The starting design was a 70-residue helical minibinder, modelled with its second and third helices lying against ribonuclease VapC from Thermoproteaceae.

Target sequence: MTCFVLDASAFIHGRDLRIFQGELYTTREVVEELRDPRAQAAVEVLGVRVEEVDERKVRELVKRFTGLSPADASALALALERGCVLVTDDGRLAAAARRLGVRVEGVFYRGRRPDR

Starting binder sequence: GLQMMKDTAKRKAADPIYQGHPAFQRALKLFIAMIEFLEDLERKGRLTDEDRDLATMFFLVFLARAKALQ

Every structure and outcome described here reflects a computed prediction of the interface, and none was measured in a laboratory.

The site centered on a helical stretch of the target from P37 to L46. From binder helix 2, M34, F37 and L38 gathered around target R38, L30 lay over target A41 and E44, A27 met target E44 and V45, and R26 formed a salt bridge with E44. From helix 3, D51 paired with target R38, L54 rested against the same arginine, and M57 touched target D16 in a neighboring loop. Binder F58 covered a hydrophobic patch of target A41, A42, V45 and L46, V61 leaned on V45, and R65 hydrogen-bonded to the backbone of target E44 and V45. This design served as the first lead.

Due to the mutation of D to I at position 51, the predicted interaction was severely undermined. The aspartate had formed a salt bridge with target R38, and the mutant could not be placed reliably on the target. Isoleucine cannot balance arginine's charge, which suggested that this pairing helped anchor the binder. D51 was retained.

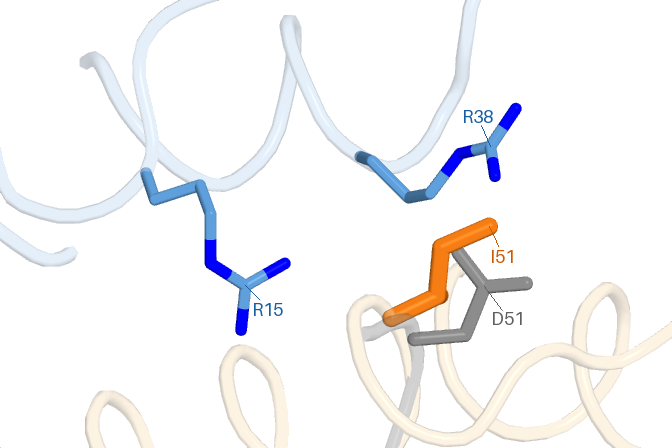
D to I at position 51, overlaid on the earlier pose near target R15 and R38, with the old side chain gray, the new one orange and target residues blue. These views use one predicted model apiece and draw its polar contacts as dashes; the discussion ignores those that don't recur across predictions.

F to L at position 58 was predicted to be favorable for binding. Leucine covered target A41, A42, V45 and L46 as phenylalanine had, while binder L54 gained contact with target G14 and binder M57 with target L46. The smaller side chain may have let helix 3 settle closer. This mutant became the current lead.

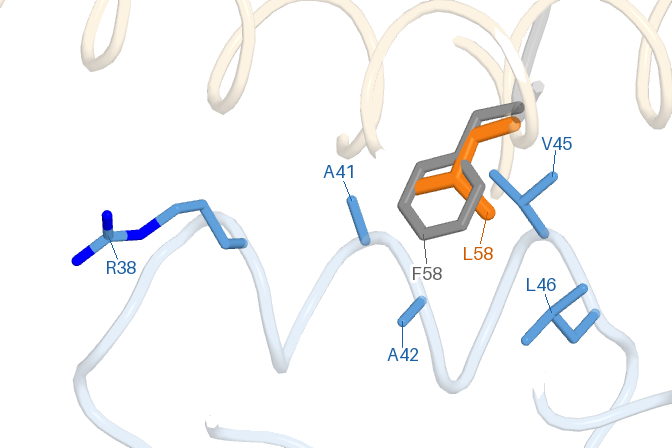
F to L at position 58, with target R38, A41, A42, V45 and L46.

Bearing F to K at position 37 and F to M at position 62, the binder was expected to bind with essentially unchanged strength. Lysine kept the contact with target P37 but lost that with the like-charged R38, and methionine only grazed target V45, as phenylalanine had. Neither mutation was kept.

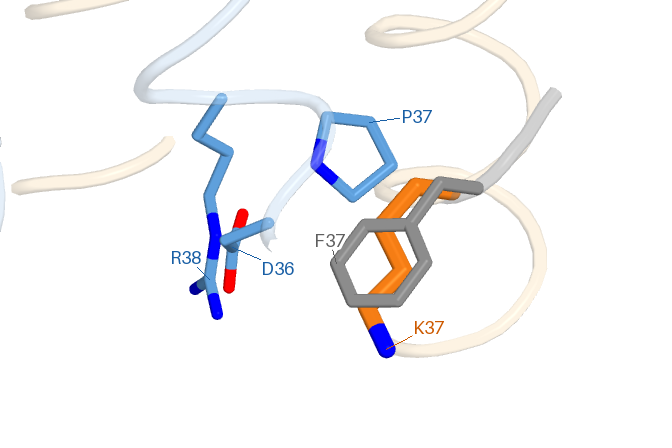
F to K at position 37, with target D36, P37 and R38.

The mutant with F to V at position 62 was set against the current lead, and its computed binding was about the same. Valine made fuller contact with target V45, while binder M57 lost target L46, changes that may have offset each other. The lead stayed as it was.

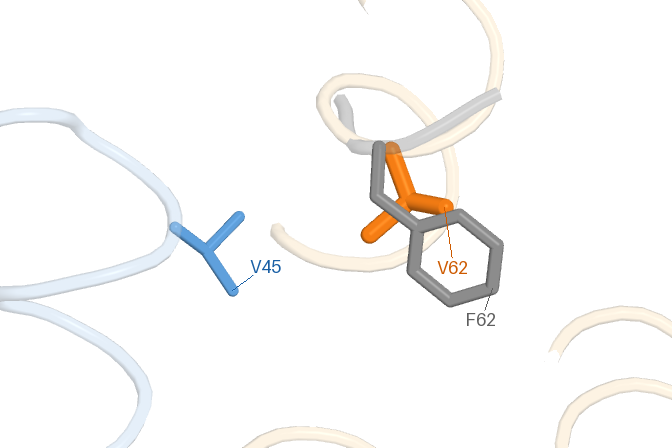
F to V at position 62, with target V45.

For predicted binding, L to R at position 30 together with F to V at position 62 was beneficial. Arginine preserved leucine's contacts with target A41 and E44 and added packing and a hydrogen bond with target Q40. Valine again met target V45, and binder M57 again lost target L46. Since valine alone had been neutral, the gain probably came from arginine, whose aliphatic stem can pack while its tip reaches a polar partner. Both mutations were carried forward.

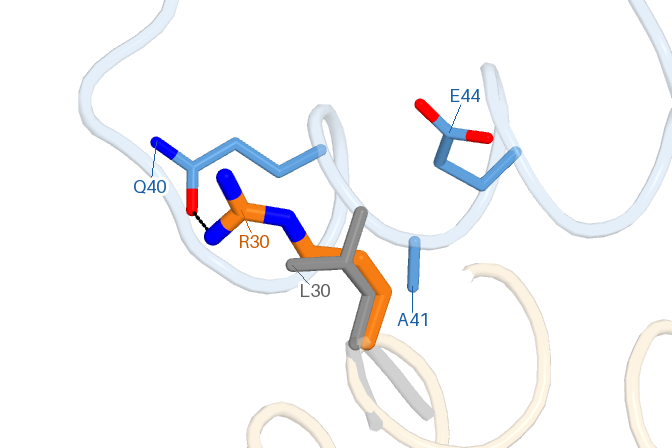
L to R at position 30, with target Q40, A41 and E44.

With H to E at position 21 and L to V at position 54, the modelled interaction was largely undisturbed. Position 21, in a binder loop, had no lasting target contact in either form. Valine kept target G14 but exchanged R38 for R15, apparently an even trade. The current lead was retained.

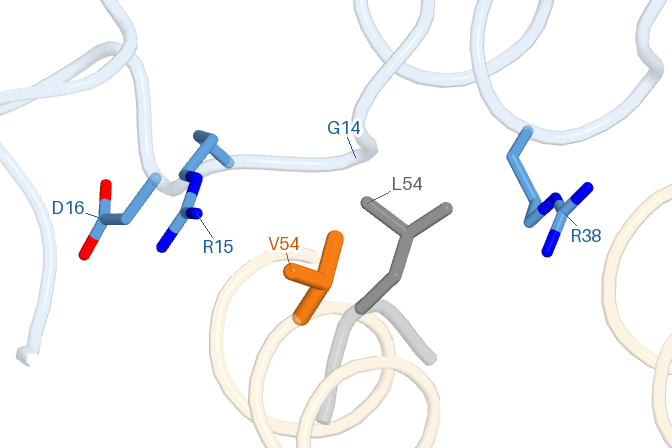
L to V at position 54, with target G14, R15, D16 and R38.

A to I at position 27 combined with R to H at position 65 was unfavorable for predicted binding. Isoleucine touched target V45 but lost alanine's contact with E44. Histidine, shorter than arginine, kept the hydrogen bond to the V45 backbone but not to that of E44. Either loss could have contributed, and the pair was set aside.

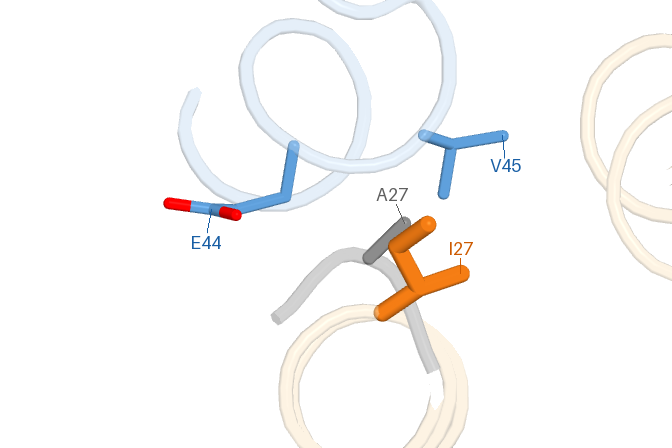
A to I at position 27, with target E44 and V45.

Carrying A to T at position 27 and L to F at position 54, the binder was predicted to bind about as strongly as the current lead. Threonine kept target V45 but lost E44, and the salt bridge from binder R26 to E44 disappeared. Phenylalanine added target R15 to the existing G14 and R38 contacts, possibly compensating. Neither mutation was adopted.

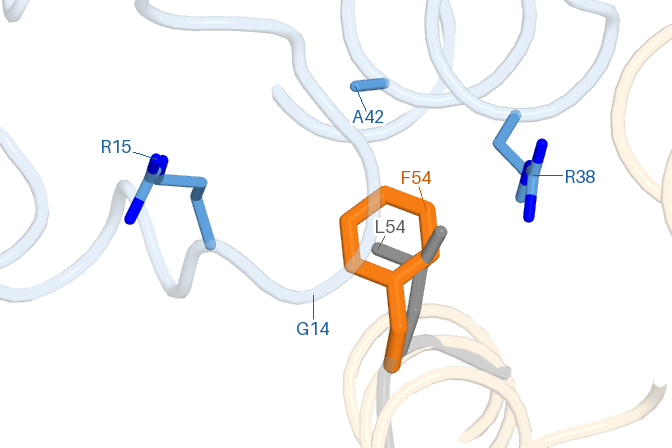
L to F at position 54, with target G14, R15, R38 and A42.

When the mutant with R to Y at position 26 and L to N at position 58 was compared with the current lead, its computed binding was inferior. Tyrosine replaced the salt bridge to target E44 with packing, and asparagine reached only V45 of the target's hydrophobic patch. Loss of that bridge had been tolerated in the preceding mutant, making the polar amide at position 58 the likelier cause, although it was not isolated. Both were dropped.

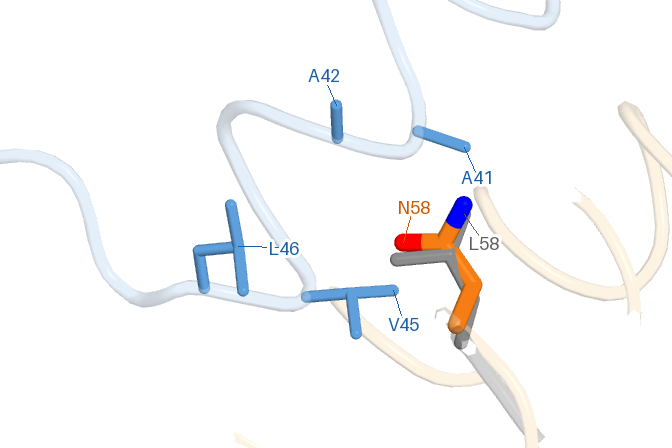
L to N at position 58, with target A41, A42, V45 and L46.

For modelled binding, T to V at position 8 with L to H at position 54 was neutral. Neither residue at position 8, in helix 1, engaged the target consistently. Histidine lay against target G14 and R38 like leucine and also hydrogen-bonded to their backbones, perhaps just repaying the cost of burying a polar ring. The lead was unchanged.

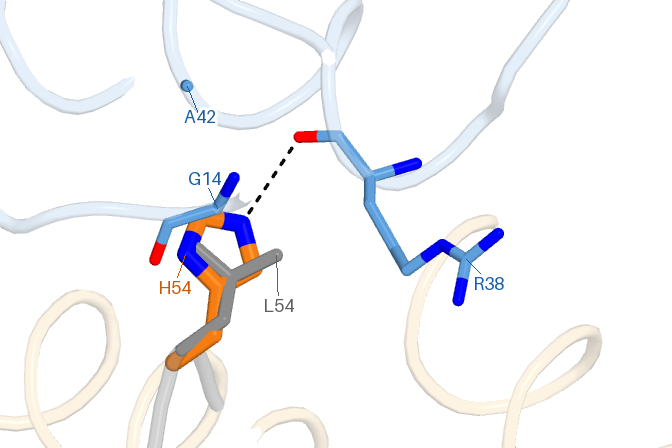
L to H at position 54, with target G14, R38 and A42.

Due to M to N at position 57 and R to I at position 65, the predicted interaction was weakened. Asparagine stayed against target D16 and added a hydrogen bond to the backbone of target R15. Isoleucine, whose side chain donates no hydrogen bonds, lost arginine's hold on the backbone of target E44 and V45 and merely brushed V45. That loss plausibly outweighed the new bond, and the mutant was discarded.

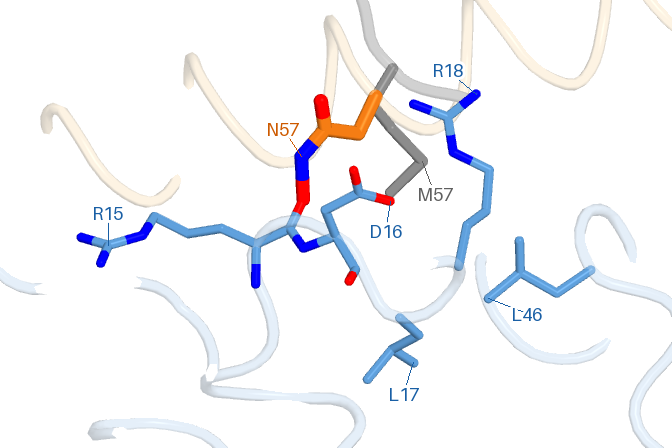
M to N at position 57, with target R15, D16, L17, R18 and L46.

A to H at position 27 with F to Y at position 31 was strongly unfavorable for computed binding. Histidine kept alanine's contacts with target E44 and V45 and bonded to the E44 backbone, while tyrosine lost phenylalanine's faint contact with target A41 and V45. Binder M57 regained target L46, but binder R30 stopped packing against Q40 and binder R65 lost its bond to E44. Added bulk on helix 2 may have displaced these neighbors. Neither mutation was kept.

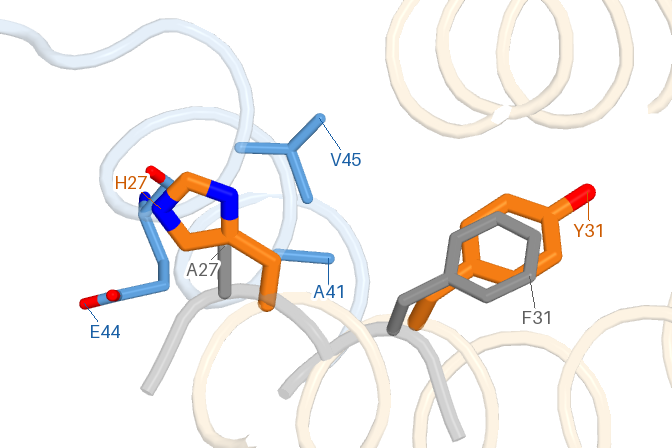
A to H at position 27 and F to Y at position 31, with target A41, E44 and V45.

Bearing L to Q at position 54 and R to D at position 65, the binder was expected to bind far less strongly. No dependable bound arrangement emerged, so new contacts could not be assigned. Position 54 had tolerated varied residues beside target G14 and R38, which cast more suspicion on aspartate, a likely poor partner for the backbone carbonyls of target E44 and V45. The current lead stood.

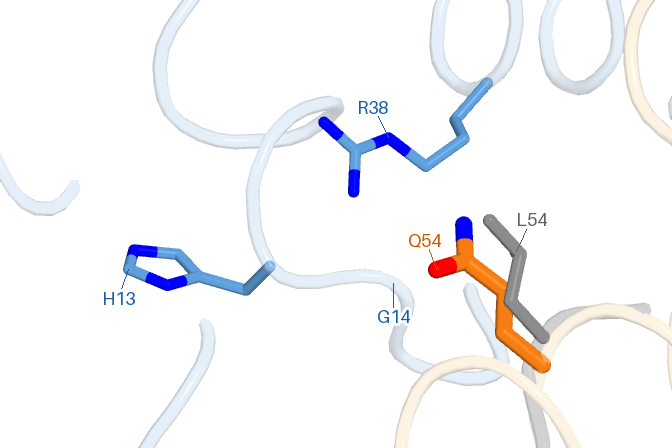
L to Q at position 54, overlaid on the earlier pose near target H13, G14 and R38.

The mutant with M to W at position 34 was set against the current lead, and its predicted binding was far inferior. Tryptophan touched target P37, R38 and A41 just as methionine had, but binder F37 and L38 both lost R38. The rigid indole probably held its neighbors away from the target, and methionine was retained.

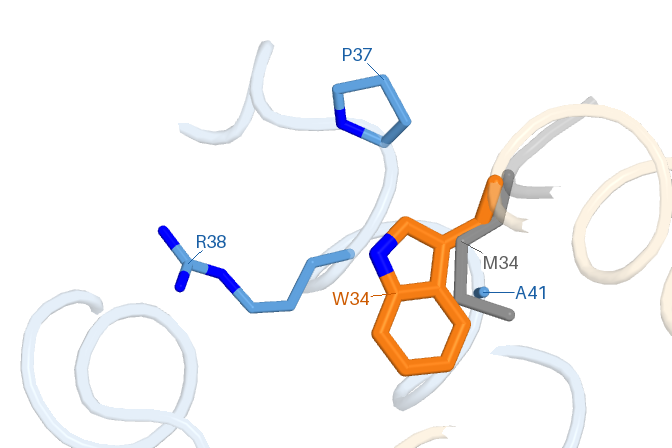
M to W at position 34, with target P37, R38 and A41.

For computed binding, A to E at position 27 with F to Y at position 37 was detrimental. Tyrosine preserved the contacts with target P37 and R38. Glutamate kept target V45 but lost E44, and binder R65 lost its bond to the E44 backbone. Crowding or repulsion between the glutamates may have been responsible, though the mutations were not separated. Neither was carried forward.

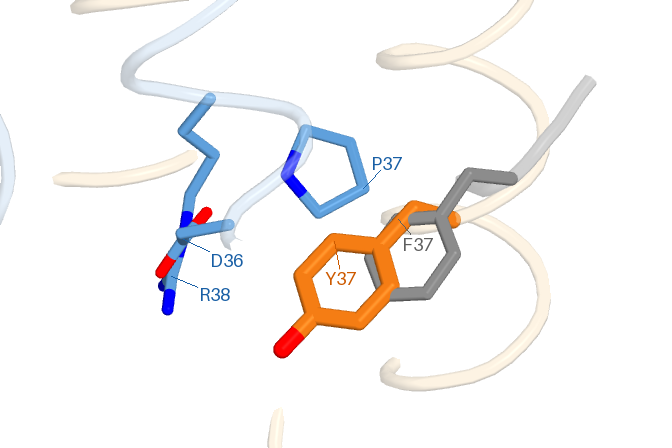
F to Y at position 37, with target D36, P37 and R38.

Due to L to W at position 54 and L to E at position 60, the modelled interaction was reinforced. Leucine at position 54 had reached only target G14 and R38. Tryptophan also met target F11, H13, L17 and A42 and hydrogen-bonded to the R38 backbone, apparently filling space between the target's loop and helix. Position 60, previously without a steady partner, gained a salt bridge to target R18. The contributions could not be separated, and both mutations entered the current lead.

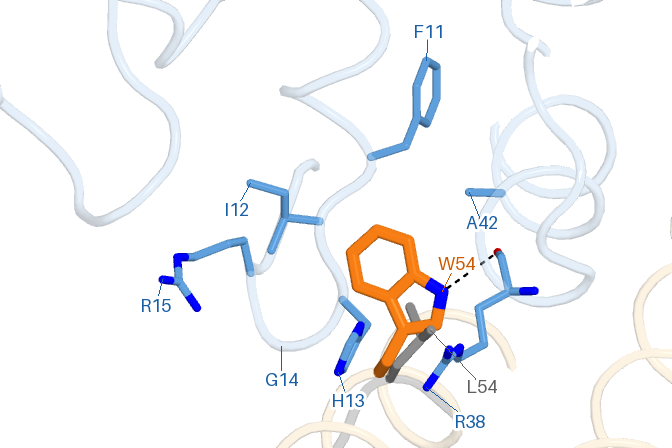
L to W at position 54, with target F11, I12, H13, G14, R15, R38 and A42.

M to D at position 57 with L to G at position 58 was highly unfavorable for predicted binding. Aspartate left target D16 for salt bridges with target R18 and R110, and binder E50 gained contact with target H13. Glycine, however, gave up the hydrophobic patch except for a glancing contact with V45, and binder W54 lost target L17. The new charge pairs probably could not offset the missing packing and glycine's tendency to loosen helices. The mutant was not adopted.

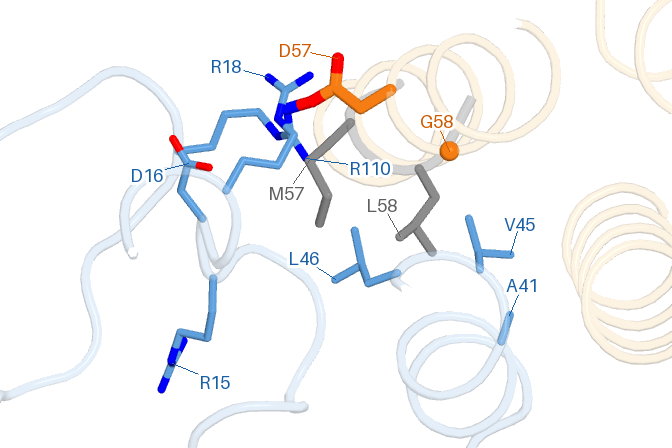
M to D at position 57 and L to G at position 58, with target R15, D16, R18, A41, V45, L46 and R110.

The best design overall combined L to R at position 30, L to W at position 54, F to L at position 58, L to E at position 60 and F to V at position 62. It ranked far above the start in predicted binding, and its interface was modelled with confidence.

Final binder sequence: GLQMMKDTAKRKAADPIYQGHPAFQRALKRFIAMIEFLEDLERKGRLTDEDRDWATMLFEVVLARAKALQ

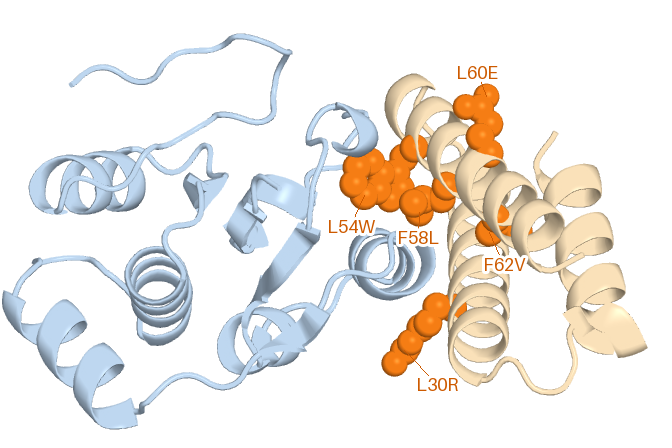
The final complex, with the target pale blue, the binder pale orange and side chains that differ from the start as orange spheres.

Taken together, the predictions favored a hydrophobic center bordered by polar anchors. Leucine at binder position 58 suited target A41, A42, V45 and L46, and flexible methionine at position 34 suited the surface around target P37 and R38. The preferred anchors were aspartate at position 51 for target R38, arginine at position 65 for the backbone of target E44 and V45, and arginine at position 30 for target Q40. Tryptophan at position 54 and glutamate at position 60, which extended contact across target F11 to R18, were favored as a pair, while positions 37 and 62 were permissive. The predictions argued against a nonpolar replacement for D51 and a bulky ring at position 34. On the less direct evidence of double mutants, they also disfavored asparagine or glycine at position 58, replacement of R65, and side chains larger than threonine at position 27.